# Redesigning an antibody Fv against an HNH endonuclease, edit by edit

The target is an HNH endonuclease from Streptomycetaceae, and the sequence shown may be one domain of it. Every structure and every binding outcome described here was computed by a structure prediction model; none was measured.

Target sequence: MKSHSKRREAIARGNNAAARLRRAVRKAVRGTCARCLTDYLPSAVDIDHIIPLSRGGEDVDSNVQVLCKLCHKLKTNEDFNRKPLPF

Starting design, an antibody Fv with VH and VL chains: VH: EVQLVESGGGVVQPGRSLRLSCAASGFTLSDYAMHWVRQAPGKGLEWVAVITWFLDEKYYADSVKGRFTISRDNSKSTLYLQMNNLRAEDTAVYYCARGPSSDSFRGDGGGGYFDYWGQGTLVTVSS VL: QSVLTQPPSVSAAPGQKVTISCSGSSSNVGFFDVSWYQQLPGTAPKLLIYDNNKRPSGIPDRFSGSKSGTSATLGITGLQTGDEADYYCGTADPLLASWVFGGGTKLTVL

Folding the sequences together gives this model.
């Protein structure tokens, strides 16, 4: 069956980047927070869109990051308390 | 015994490139986040970059982003810093430093610390 | 200006006690554990205190650390001439997405 190989290639090329990163964290049993630079168990992190989808961000590898719960809360506050990006 | 030994420093002109090495022994390099920290002559410590064990993700201080690249070769137990387009303000002693082990990982994040440091290697960027 | 504020220098006589402050913000010192580093003249930094108040093996108990609010403190009792060094605090800063150090404090033992 060749359909699984083509679907895996399509997933790897762009769509579902947040889901791919979540799976990578689970497989590694740890992820590094992009802000505090410390390793956490998978249950202690969220997968974050650097530019939120609501502000035109895409679900692509260049727009996803691992954040611990604390850094995610700080980043979320920044997103709601800042002026919209010009793009 | 854990040891970190930097090499590759020297005098270079602005706009040139230099590659630093950090030879690690006494531990498995791939099990640790590894950092570069620099110190300009007579000044304080400045964090430069990290490479994580998780997917070898790389993060940089704003002052070096786009110019410096951290990497490692786990088979040689060696950490690297490629420094391109060097500027006078990059003049410093460069240290490699080891982050905490997975055994000290707390699950809720403690912010980390640097438990072992090399002796440093001097980079001078001068006309 | 460093993100974490330390006094530039402190001094005291042998046998006395000093404290070195490290003032940060709610987003760094207020959230994350602080570590302290000793840098003897002409040498690399050495970890002195981690997780706010813990000593690595080989660090004598006359070195101590504490944290309250957005400020951390290194305490040194029984000062010796060999304690003359620069001392740095450090912690994570998620707003800068980096590690940050204090500007350093030069300790002179008179």
């Amino acid at each position: 069956m060749k359909s699984h190989s083509k679907r895996r290639e399509a997933i790897a090329r762009g769509n579902n980047a947040a889901a791919r990163l979540r799976r990578a964290v689970r497989k590694a049993v740890r992820g590094t927070c992009a802000r505090c630079l410390t390793d956490y168990l998978p249950s202690a992190v969220d997968i974050d869109h650097i530019i939120p989808l609501s502000r035109g961000g895409e679900d692509v590898d260049s727009n996803v990051q691992v954040l611990c719960k604390l850094c995610h809360k700080l980043k979320t506050n920044e997103d709601f308390n800042r002026k919209p990006l010009p793009f | 015994e854990v040891q970190l030994v930097e090499s590759g420093g020297g005098v270079v002109q602005p706009g040139r490139s230099l590659r630093l090495s950090c030879a690690a022994s006494g531990f498995t390099l791939s099990d640790y986040a590894m950092h570069w920290v620099r110190q300009a002559p007579g000044k304080g410590l400045e964090w430069v970059a990290v490479i994580t064990w998780f997917l070898d993700e790389k993060y940089y201080a704003d002052s070096v982003k786009g110019r410096f690249t951290i990497s490692r070769d786990n088979s040689k137990s060696t950490l690297y810093l490629q420094m391109n387009n060097l500027r006078a303000e990059d003049t410093a002693v460069y240290y490699c430093a080891r982050g905490p082990s997975s055994d000290s990982f707390r699950g809720d994040g403690g912010g980390g610390y640097f438990d072992y440091w090399g002796q440093g290697t001097l980079v001078t960027v001068s006309s | 200006q460093s993100v974490l504020t330390q006094p530039p220098s402190v001094s005291a006589a042998p046998g006395q006690k000093v404290t070195i402050s490290c003032s940060g913000s709610s987003s760094n010192v207020g959230f994350f554990d602080v570590s302290w580093y000793q840098q003897l003249p002409g040498t690399a930094p050495k970890l002195l205190i981690y997780d706010n108040n813990k000593r690595p093996s080989g660090i004598p108990d006359r070195f101590s650390g504490s944290k309250s609010g957005t400020s951390a403190t290194l305490g040194i009792t029984g000062l010796q001439t060999g304690d003359e060094a620069d001392y740095y605090c450090g912690t994570a800063d998620p707003l800068l997405a980096s590690w940050v150090f204090g500007g350093g404090t030069k300790l002179t033992v008179l």

Residues are numbered sequentially along each chain, not by an antibody scheme. Binder residues carry a VH or VL label. "The parent" is the running best design, from which each trial was made.

## The site and the starting interface

HNH endonucleases are a widespread family of nucleases named for conserved histidine and asparagine residues. The modelled site on this one is largely hydrophobic, with charged residues set among the greasy ones.

In the starting model, VH Phe54 in CDR-H2 sat against target Leu21, Ala24, Val25, Ala28 and Gly31. Nearby, VH Trp53 contacted target Arg30 and Asp39, VH Thr52 met target Thr32, and VH Tyr59 covered target Ala34 and Leu37. Target Leu37 was also contacted by VH Trp47 and Val50. From CDR-H3, VH Phe105 reached target Asp39, Tyr40 and Leu41.

VL covered the other side. Its Phe31 and Phe32 lay on target Leu70, with Phe32 also touching target Cys36. In CDR-L3, VL Ala92 met target Cys36, VL Ala97 met target Arg35, and VL Pro94 contacted target Cys71 and Leu74 while its backbone hydrogen-bonded to target Arg35.

## Trial 1: VL Pro94→Ala

This edit trimmed a CDR-L3 proline to alanine. It came out far behind the parent in the prediction, so the starting design stayed in place. Pro94 had contacted target Cys71 and Leu74 and made a backbone hydrogen bond to target Arg35. The model could not place Ala94 reliably against the target, so no replacement contacts can be described. A likely reason is size: alanine offers less hydrophobic surface to Cys71 and Leu74.

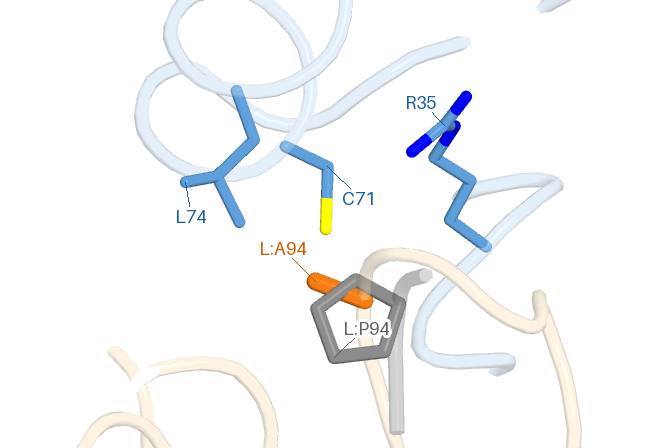
VL Pro94→Ala, laid onto the earlier design's pose, near target Arg35, Cys71 and Leu74, with the old side chain gray, the new one orange and the target's residues blue. These views use one predicted model apiece and draw its polar contacts as dashes; a bond that most other predictions lack is treated as absent in the text.

## Trial 2: VH Thr52→Leu/Asp108→Arg

One edit replaced a small polar residue in CDR-H2 with a larger hydrophobic one; the other reversed a charge in CDR-H3. Predicted binding was much weaker, and the parent was kept. Thr52 had sat against target Thr32, while Asp108 had only grazed target Tyr40. Neither new residue was placed dependably. Leucine may suit the polar side chain of Thr32 less well than threonine did, but the trial cannot say which edit did the harm.

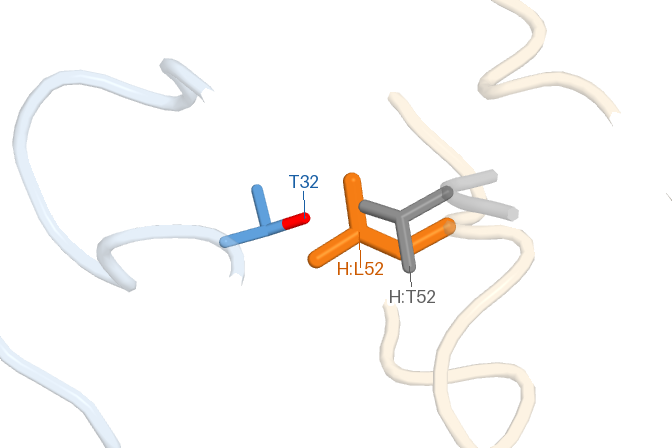
VH Thr52→Leu beside target Thr32.

## Trial 3: VH Gly111→Trp

Here the smallest residue, in CDR-H3, became the largest. The predicted effect was strongly negative, and the edit was not carried forward. Gly111 had made only slight contact with target Thr38, and the model found no trustworthy position for Trp111. The probable problem is bulk, introduced where the parent had no side chain at all.

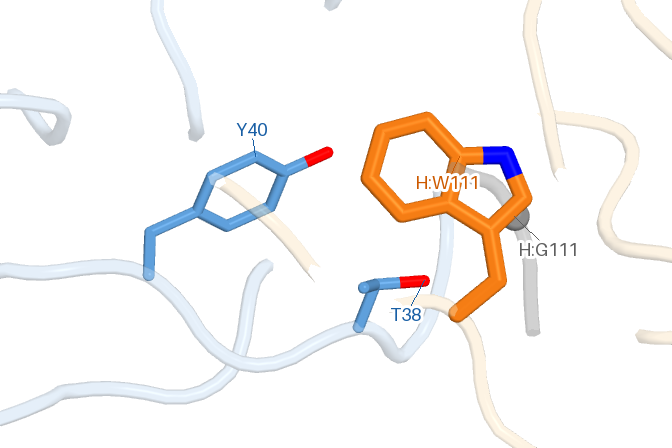
VH Gly111→Trp near target Thr38 and Tyr40.

## Trial 4: VH Trp53→Phe/VL Ala97→Val

This pair exchanged one aromatic residue for a smaller one in CDR-H2 and slightly enlarged a hydrophobic residue in CDR-L3. The design came out ahead in the prediction and became the new parent. Trp53 had touched target Arg30 and Asp39; Phe53 kept Arg30, dropped Asp39 and picked up target Ala28. Val97 stayed on target Arg35, as Ala97 had. Elsewhere, VH Val50 lost its contact with target Leu37. Phenylalanine's purely hydrophobic ring may be better matched to Ala28 than to the acidic Asp39, though the gain belongs to the pair and cannot be divided.

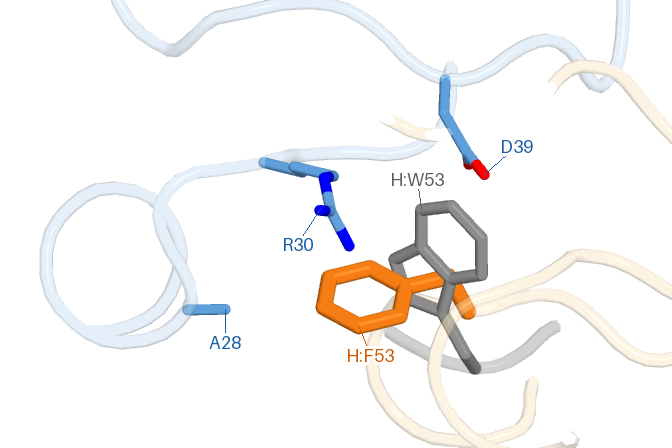
VH Trp53→Phe near target Ala28, Arg30 and Asp39.

## Trial 5: VH Thr52→Met

This edit put a longer, hydrophobic side chain at position 52, on its own. It came out behind in the prediction, and the parent stood. Met52 still contacted target Thr32, just as Thr52 had, so the contacts alone do not explain the loss. Methionine's greater size and lower polarity are plausible causes.

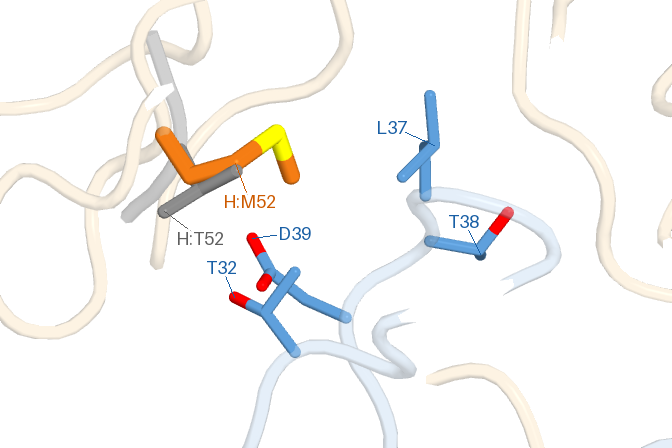
VH Thr52→Met near target Thr32, Leu37, Thr38 and Asp39.

## Trial 6: VH Thr52→Leu/Phe105→Tyr

Leucine was tried again at position 52, now alongside a CDR-H3 edit that added a hydroxyl to an aromatic ring. Predicted binding was far weaker, and neither edit was kept. In this parent, Phe105 contacted target Arg30 and Asp39, while Thr52 remained on target Thr32. The model settled on no reliable placement for either Leu52 or Tyr105. Leucine at 52 had also been part of the losing pair in trial 2, which is suggestive, but both tests included a second edit.

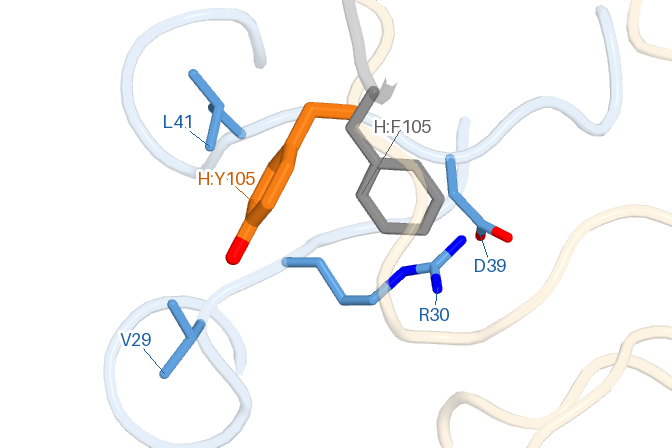
VH Phe105→Tyr near target Val29, Arg30, Asp39 and Leu41.

## Trial 7: VL Ala92→Val

This single edit added a little hydrophobic bulk in CDR-L3. Predicted binding was stronger, and Val92 was carried forward. Both the old and the new residue contacted target Cys36. Because nothing else changed, the gain can be assigned to this position; valine probably offers Cys36 more hydrophobic surface than alanine.

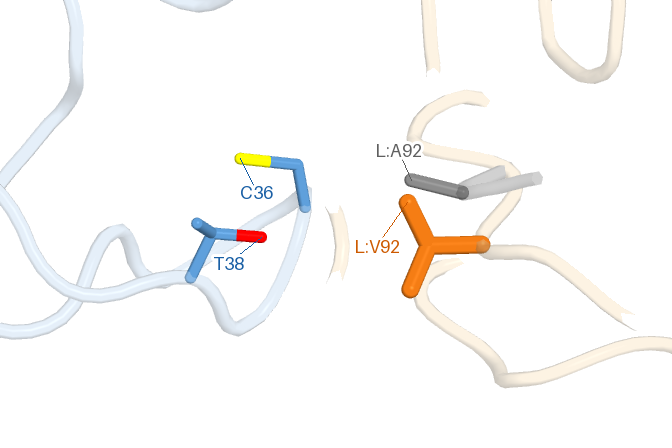
VL Ala92→Val near target Cys36 and Thr38.

## Trial 8: VH Gly111→Leu/VL Phe31→Leu

One edit gave CDR-H3 position 111 a hydrophobic side chain, and the other replaced an aromatic residue in CDR-L1 with an aliphatic one. The pair came out behind in the prediction, leaving the parent unchanged. Leu111 made no more than the slight contact with target Thr38 that Gly111 had made, and Leu31 still lay on target Leu70. With both contacts essentially preserved, the model gives no clear reason for the loss. Added bulk at 111 may again have been unwelcome, but the edits were not separated.

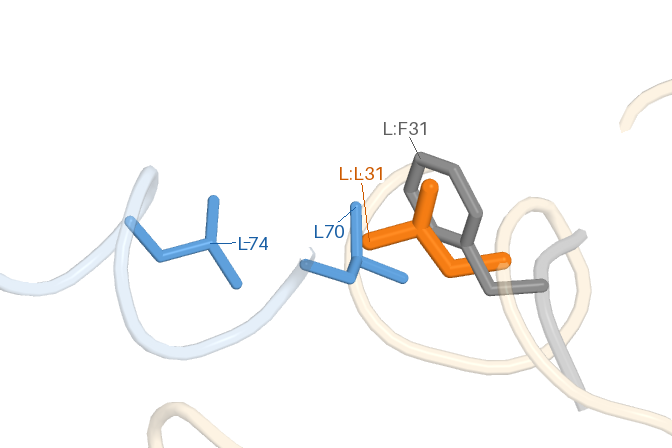
VL Phe31→Leu near target Leu70 and Leu74.

## Trial 9: VH Gly112→Ser/VL Phe31→Ser

This trial placed a small polar residue at each of two positions, one in CDR-H3 and one in CDR-L1. The predicted effect was positive, and both serines joined the parent. Gly112 had no lasting contact with the target, whereas Ser112 lightly touched target Thr38. On VL, Phe31 had rested on target Leu70, and Ser31 only brushed it. A polar serine near Thr38 is a reasonable match, but which edit helped is unresolved. What the result does show is that the large aromatic contact at VL 31 could be given up in this combination.

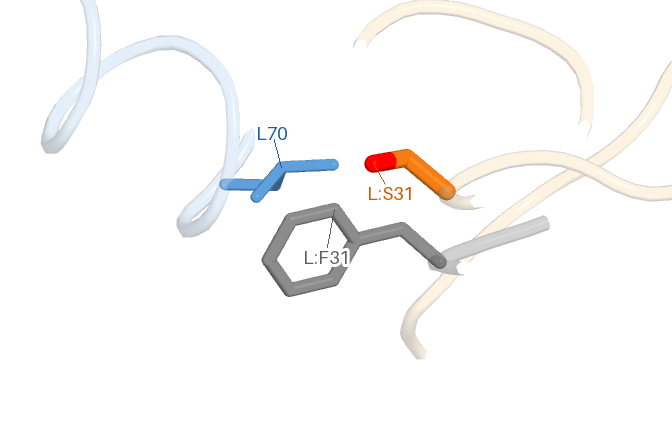
VL Phe31→Ser near target Leu70.

## Trial 10: VL Ser31→Asn

This edit exchanged one polar residue for a somewhat larger one. The prediction was essentially level with the parent, so Ser31 was retained. Asn31 made fuller contact with target Leu70 than Ser31 had. That brought no clear benefit, perhaps because a polar side chain gains little from a hydrophobic leucine.

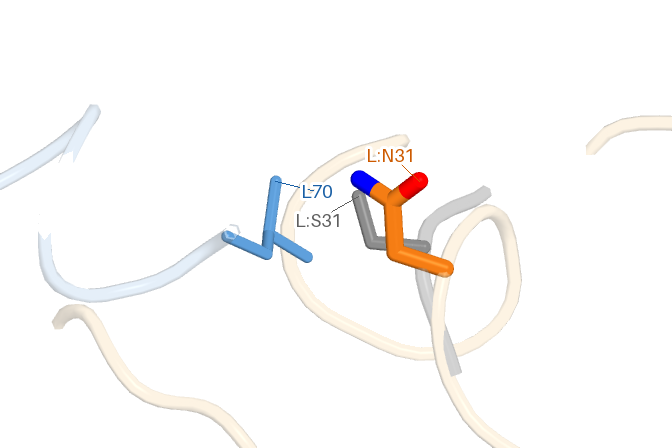
VL Ser31→Asn near target Leu70.

## Trial 11: VH Leu55→Gln/Tyr59→Trp

Both edits fell in CDR-H2: a hydrophobic residue became polar, and a tyrosine became the larger tryptophan. The design came out far behind in the prediction, and the parent was retained. Leu55 had made marginal contact with target Leu21, while Tyr59 had covered target Ala34 and Leu37. Neither replacement was positioned with any certainty. Trp59 may be too large for the space Tyr59 filled, and Gln55 is less suited to Leu21, but the two effects cannot be told apart.

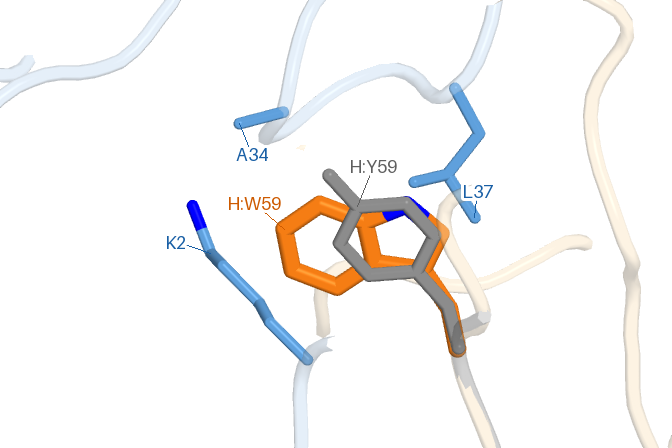
VH Tyr59→Trp, laid onto the earlier design's pose, near target Lys2, Ala34 and Leu37.

## Trial 12: VH Tyr59→Val

Position 59 was now edited alone, from an aromatic residue to a small aliphatic one. Predicted binding was weaker, and Tyr59 stayed. Val59 held on to target Leu37 but lost target Ala34, and VL Val97 lost a contact with Leu37 as well. The smaller side chain probably covers too little of this hydrophobic patch.

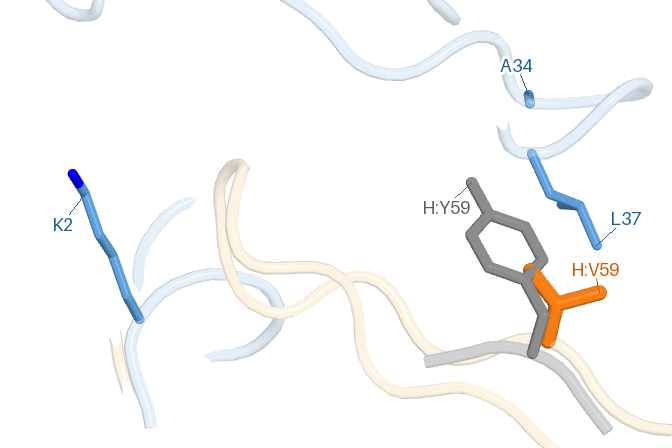
VH Tyr59→Val near target Lys2, Ala34 and Leu37.

## Trial 13: VL Pro94→Ile

This edit replaced the CDR-L3 proline with a larger hydrophobic residue. The predicted effect was strongly negative, and Pro94 was kept. In this parent, Pro94 contacted target Arg35, Cys36, Cys71 and Leu74. Ile94 kept Cys36 and Leu74 but lost the packing against Arg35 and Cys71, and VL Val97 lost target Leu37. The backbone hydrogen bond to Arg35 survived, so its loss cannot be the cause. Since smaller alanine also fared badly here, the site seems to suit proline's particular size and shape, not hydrophobicity alone.

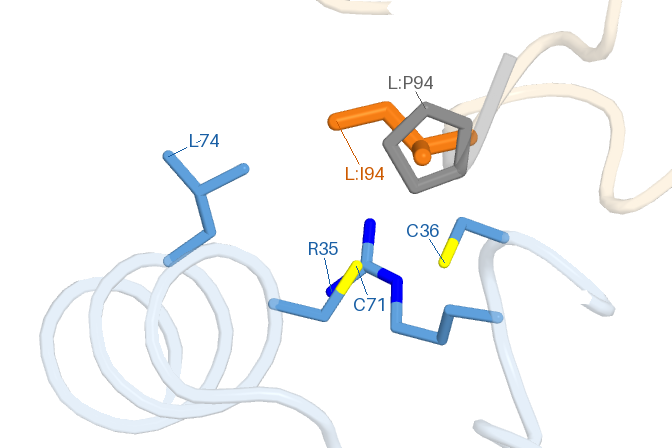
VL Pro94→Ile near target Arg35, Cys36, Cys71 and Leu74.

## Trial 14: VH Tyr59→Asn/Gly109→Asp

This pair put a small polar residue at CDR-H2 position 59 and a negative charge in CDR-H3. It came out far behind in the prediction, and the parent remained. Asn59 kept target Leu37 but lost Ala34, the same loss seen with valine. Gly109 had just touched target Tyr40; Asp109 made no lasting contact. Asparagine is a poor substitute for an aromatic ring on a hydrophobic patch, though the new charge may also have contributed.

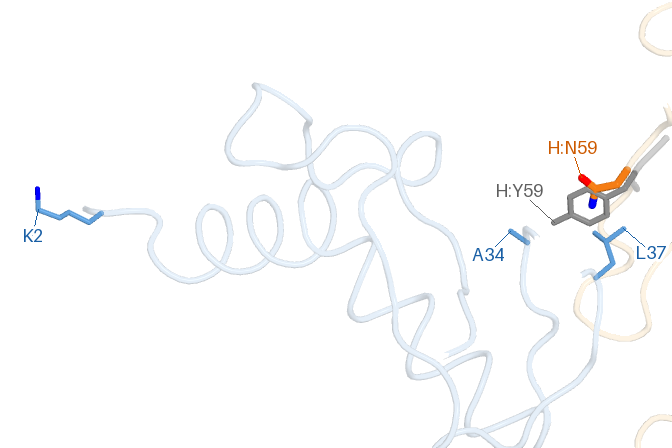
VH Tyr59→Asn near target Lys2, Ala34 and Leu37.

## Trial 15: VH Phe53→Met

This edit replaced the CDR-H2 phenylalanine with a flexible, non-aromatic residue. It came out behind in the prediction, and Phe53 stayed. Phe53 had contacted target Arg30; Met53 moved to target Asp39. VH Phe54 gained contact with Arg30, but the backbone hydrogen bond from VH Ser102 to Arg30 disappeared. Hydrophobic methionine is probably a poor partner for a charged aspartate.

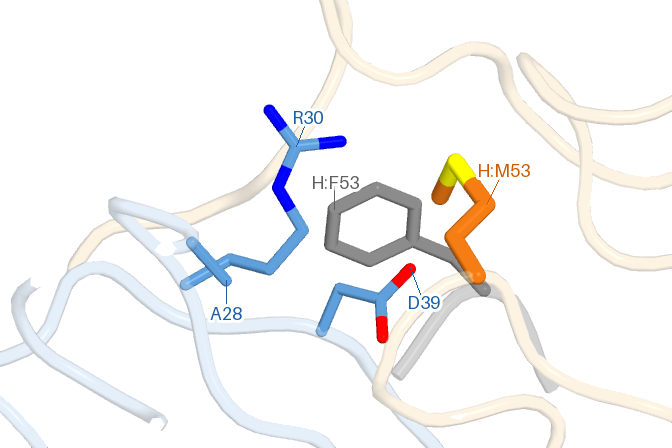
VH Phe53→Met near target Ala28, Arg30 and Asp39.

## Trial 16: VH Pro100→Tyr

This edit placed a large aromatic residue in CDR-H3. Predicted binding was stronger, and Tyr100 was carried forward. Pro100 had slightly touched target Asp39, yet Tyr100 made no lasting contact with the target. The changes lay elsewhere. The VH Phe54 backbone gained a hydrogen bond to target Thr32, and the VH Ser101 side chain gained one to the backbone of target Asp39, along with packing against that residue. The VH Ser102 backbone hydrogen bond to Arg30 and the VL Val97 contact with Leu37 were lost. The benefit therefore looks indirect, perhaps through a shift in the neighboring loop residues.

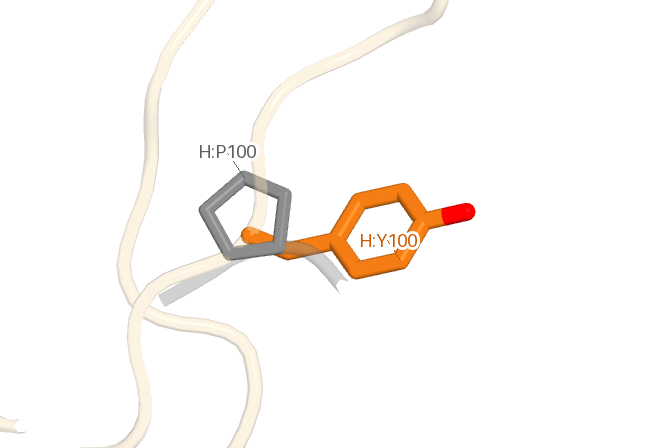
VH Pro100→Tyr, with no target residue close enough to be drawn.

## The final design

The design from trial 16 was the overall best, and its predicted binding was far stronger than that of the starting design. It carries Phe53, Tyr100 and Ser112 in VH, and Ser31, Val92 and Val97 in VL.

Final design: VH: EVQLVESGGGVVQPGRSLRLSCAASGFTLSDYAMHWVRQAPGKGLEWVAVITFFLDEKYYADSVKGRFTISRDNSKSTLYLQMNNLRAEDTAVYYCARGYSSDSFRGDGGGSYFDYWGQGTLVTVSS VL: QSVLTQPPSVSAAPGQKVTISCSGSSSNVGSFDVSWYQQLPGTAPKLLIYDNNKRPSGIPDRFSGSKSGTSATLGITGLQTGDEADYYCGTVDPLLVSWVFGGGTKLTVL

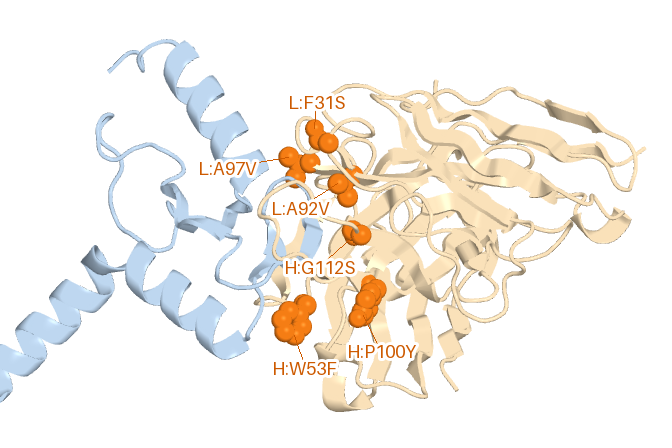
The whole final complex, with the target in pale blue, the binder in pale orange and the side chains that differ from the start as orange spheres.

## What this target wants from a binder

The predictions favor a hydrophobic, largely aromatic CDR-H2. VH Phe54, never edited, makes the broadest contact in the final model, reaching target Leu21, Ala24, Val25, Ala28, Gly31, Thr32 and Val66. Beside it, phenylalanine at VH 53 did better than methionine; its advantage over tryptophan is less certain, because that edit came with another. Tyrosine at VH 59 is worth keeping over target Ala34 and Leu37: valine alone was worse, and tryptophan and asparagine both failed in pairs. VH 52, facing target Thr32, favors small, polar threonine over methionine, and probably over leucine.

On VL, the predictions favor proline at 94, where both a smaller and a larger hydrophobic residue lost heavily. Valine at 92 is a supported improvement over alanine against target Cys36. Valine at 97, on target Arg35, was kept but never tested alone. VL 31 accepts small polar residues, with serine and asparagine about equal, so a large contact with target Leu70 does not seem essential there.

In CDR-H3, it seems wise to avoid bulk at VH 111: tryptophan was much worse alone, and leucine was worse in a pair. Serine at 112 sits acceptably by target Thr38, though its own contribution is unknown. Tyrosine at 100 helped without steady contact of its own, a reminder that an edit can act through its neighbors. Keeping phenylalanine at 105 is the cautious choice, since tyrosine was tried only alongside another edit.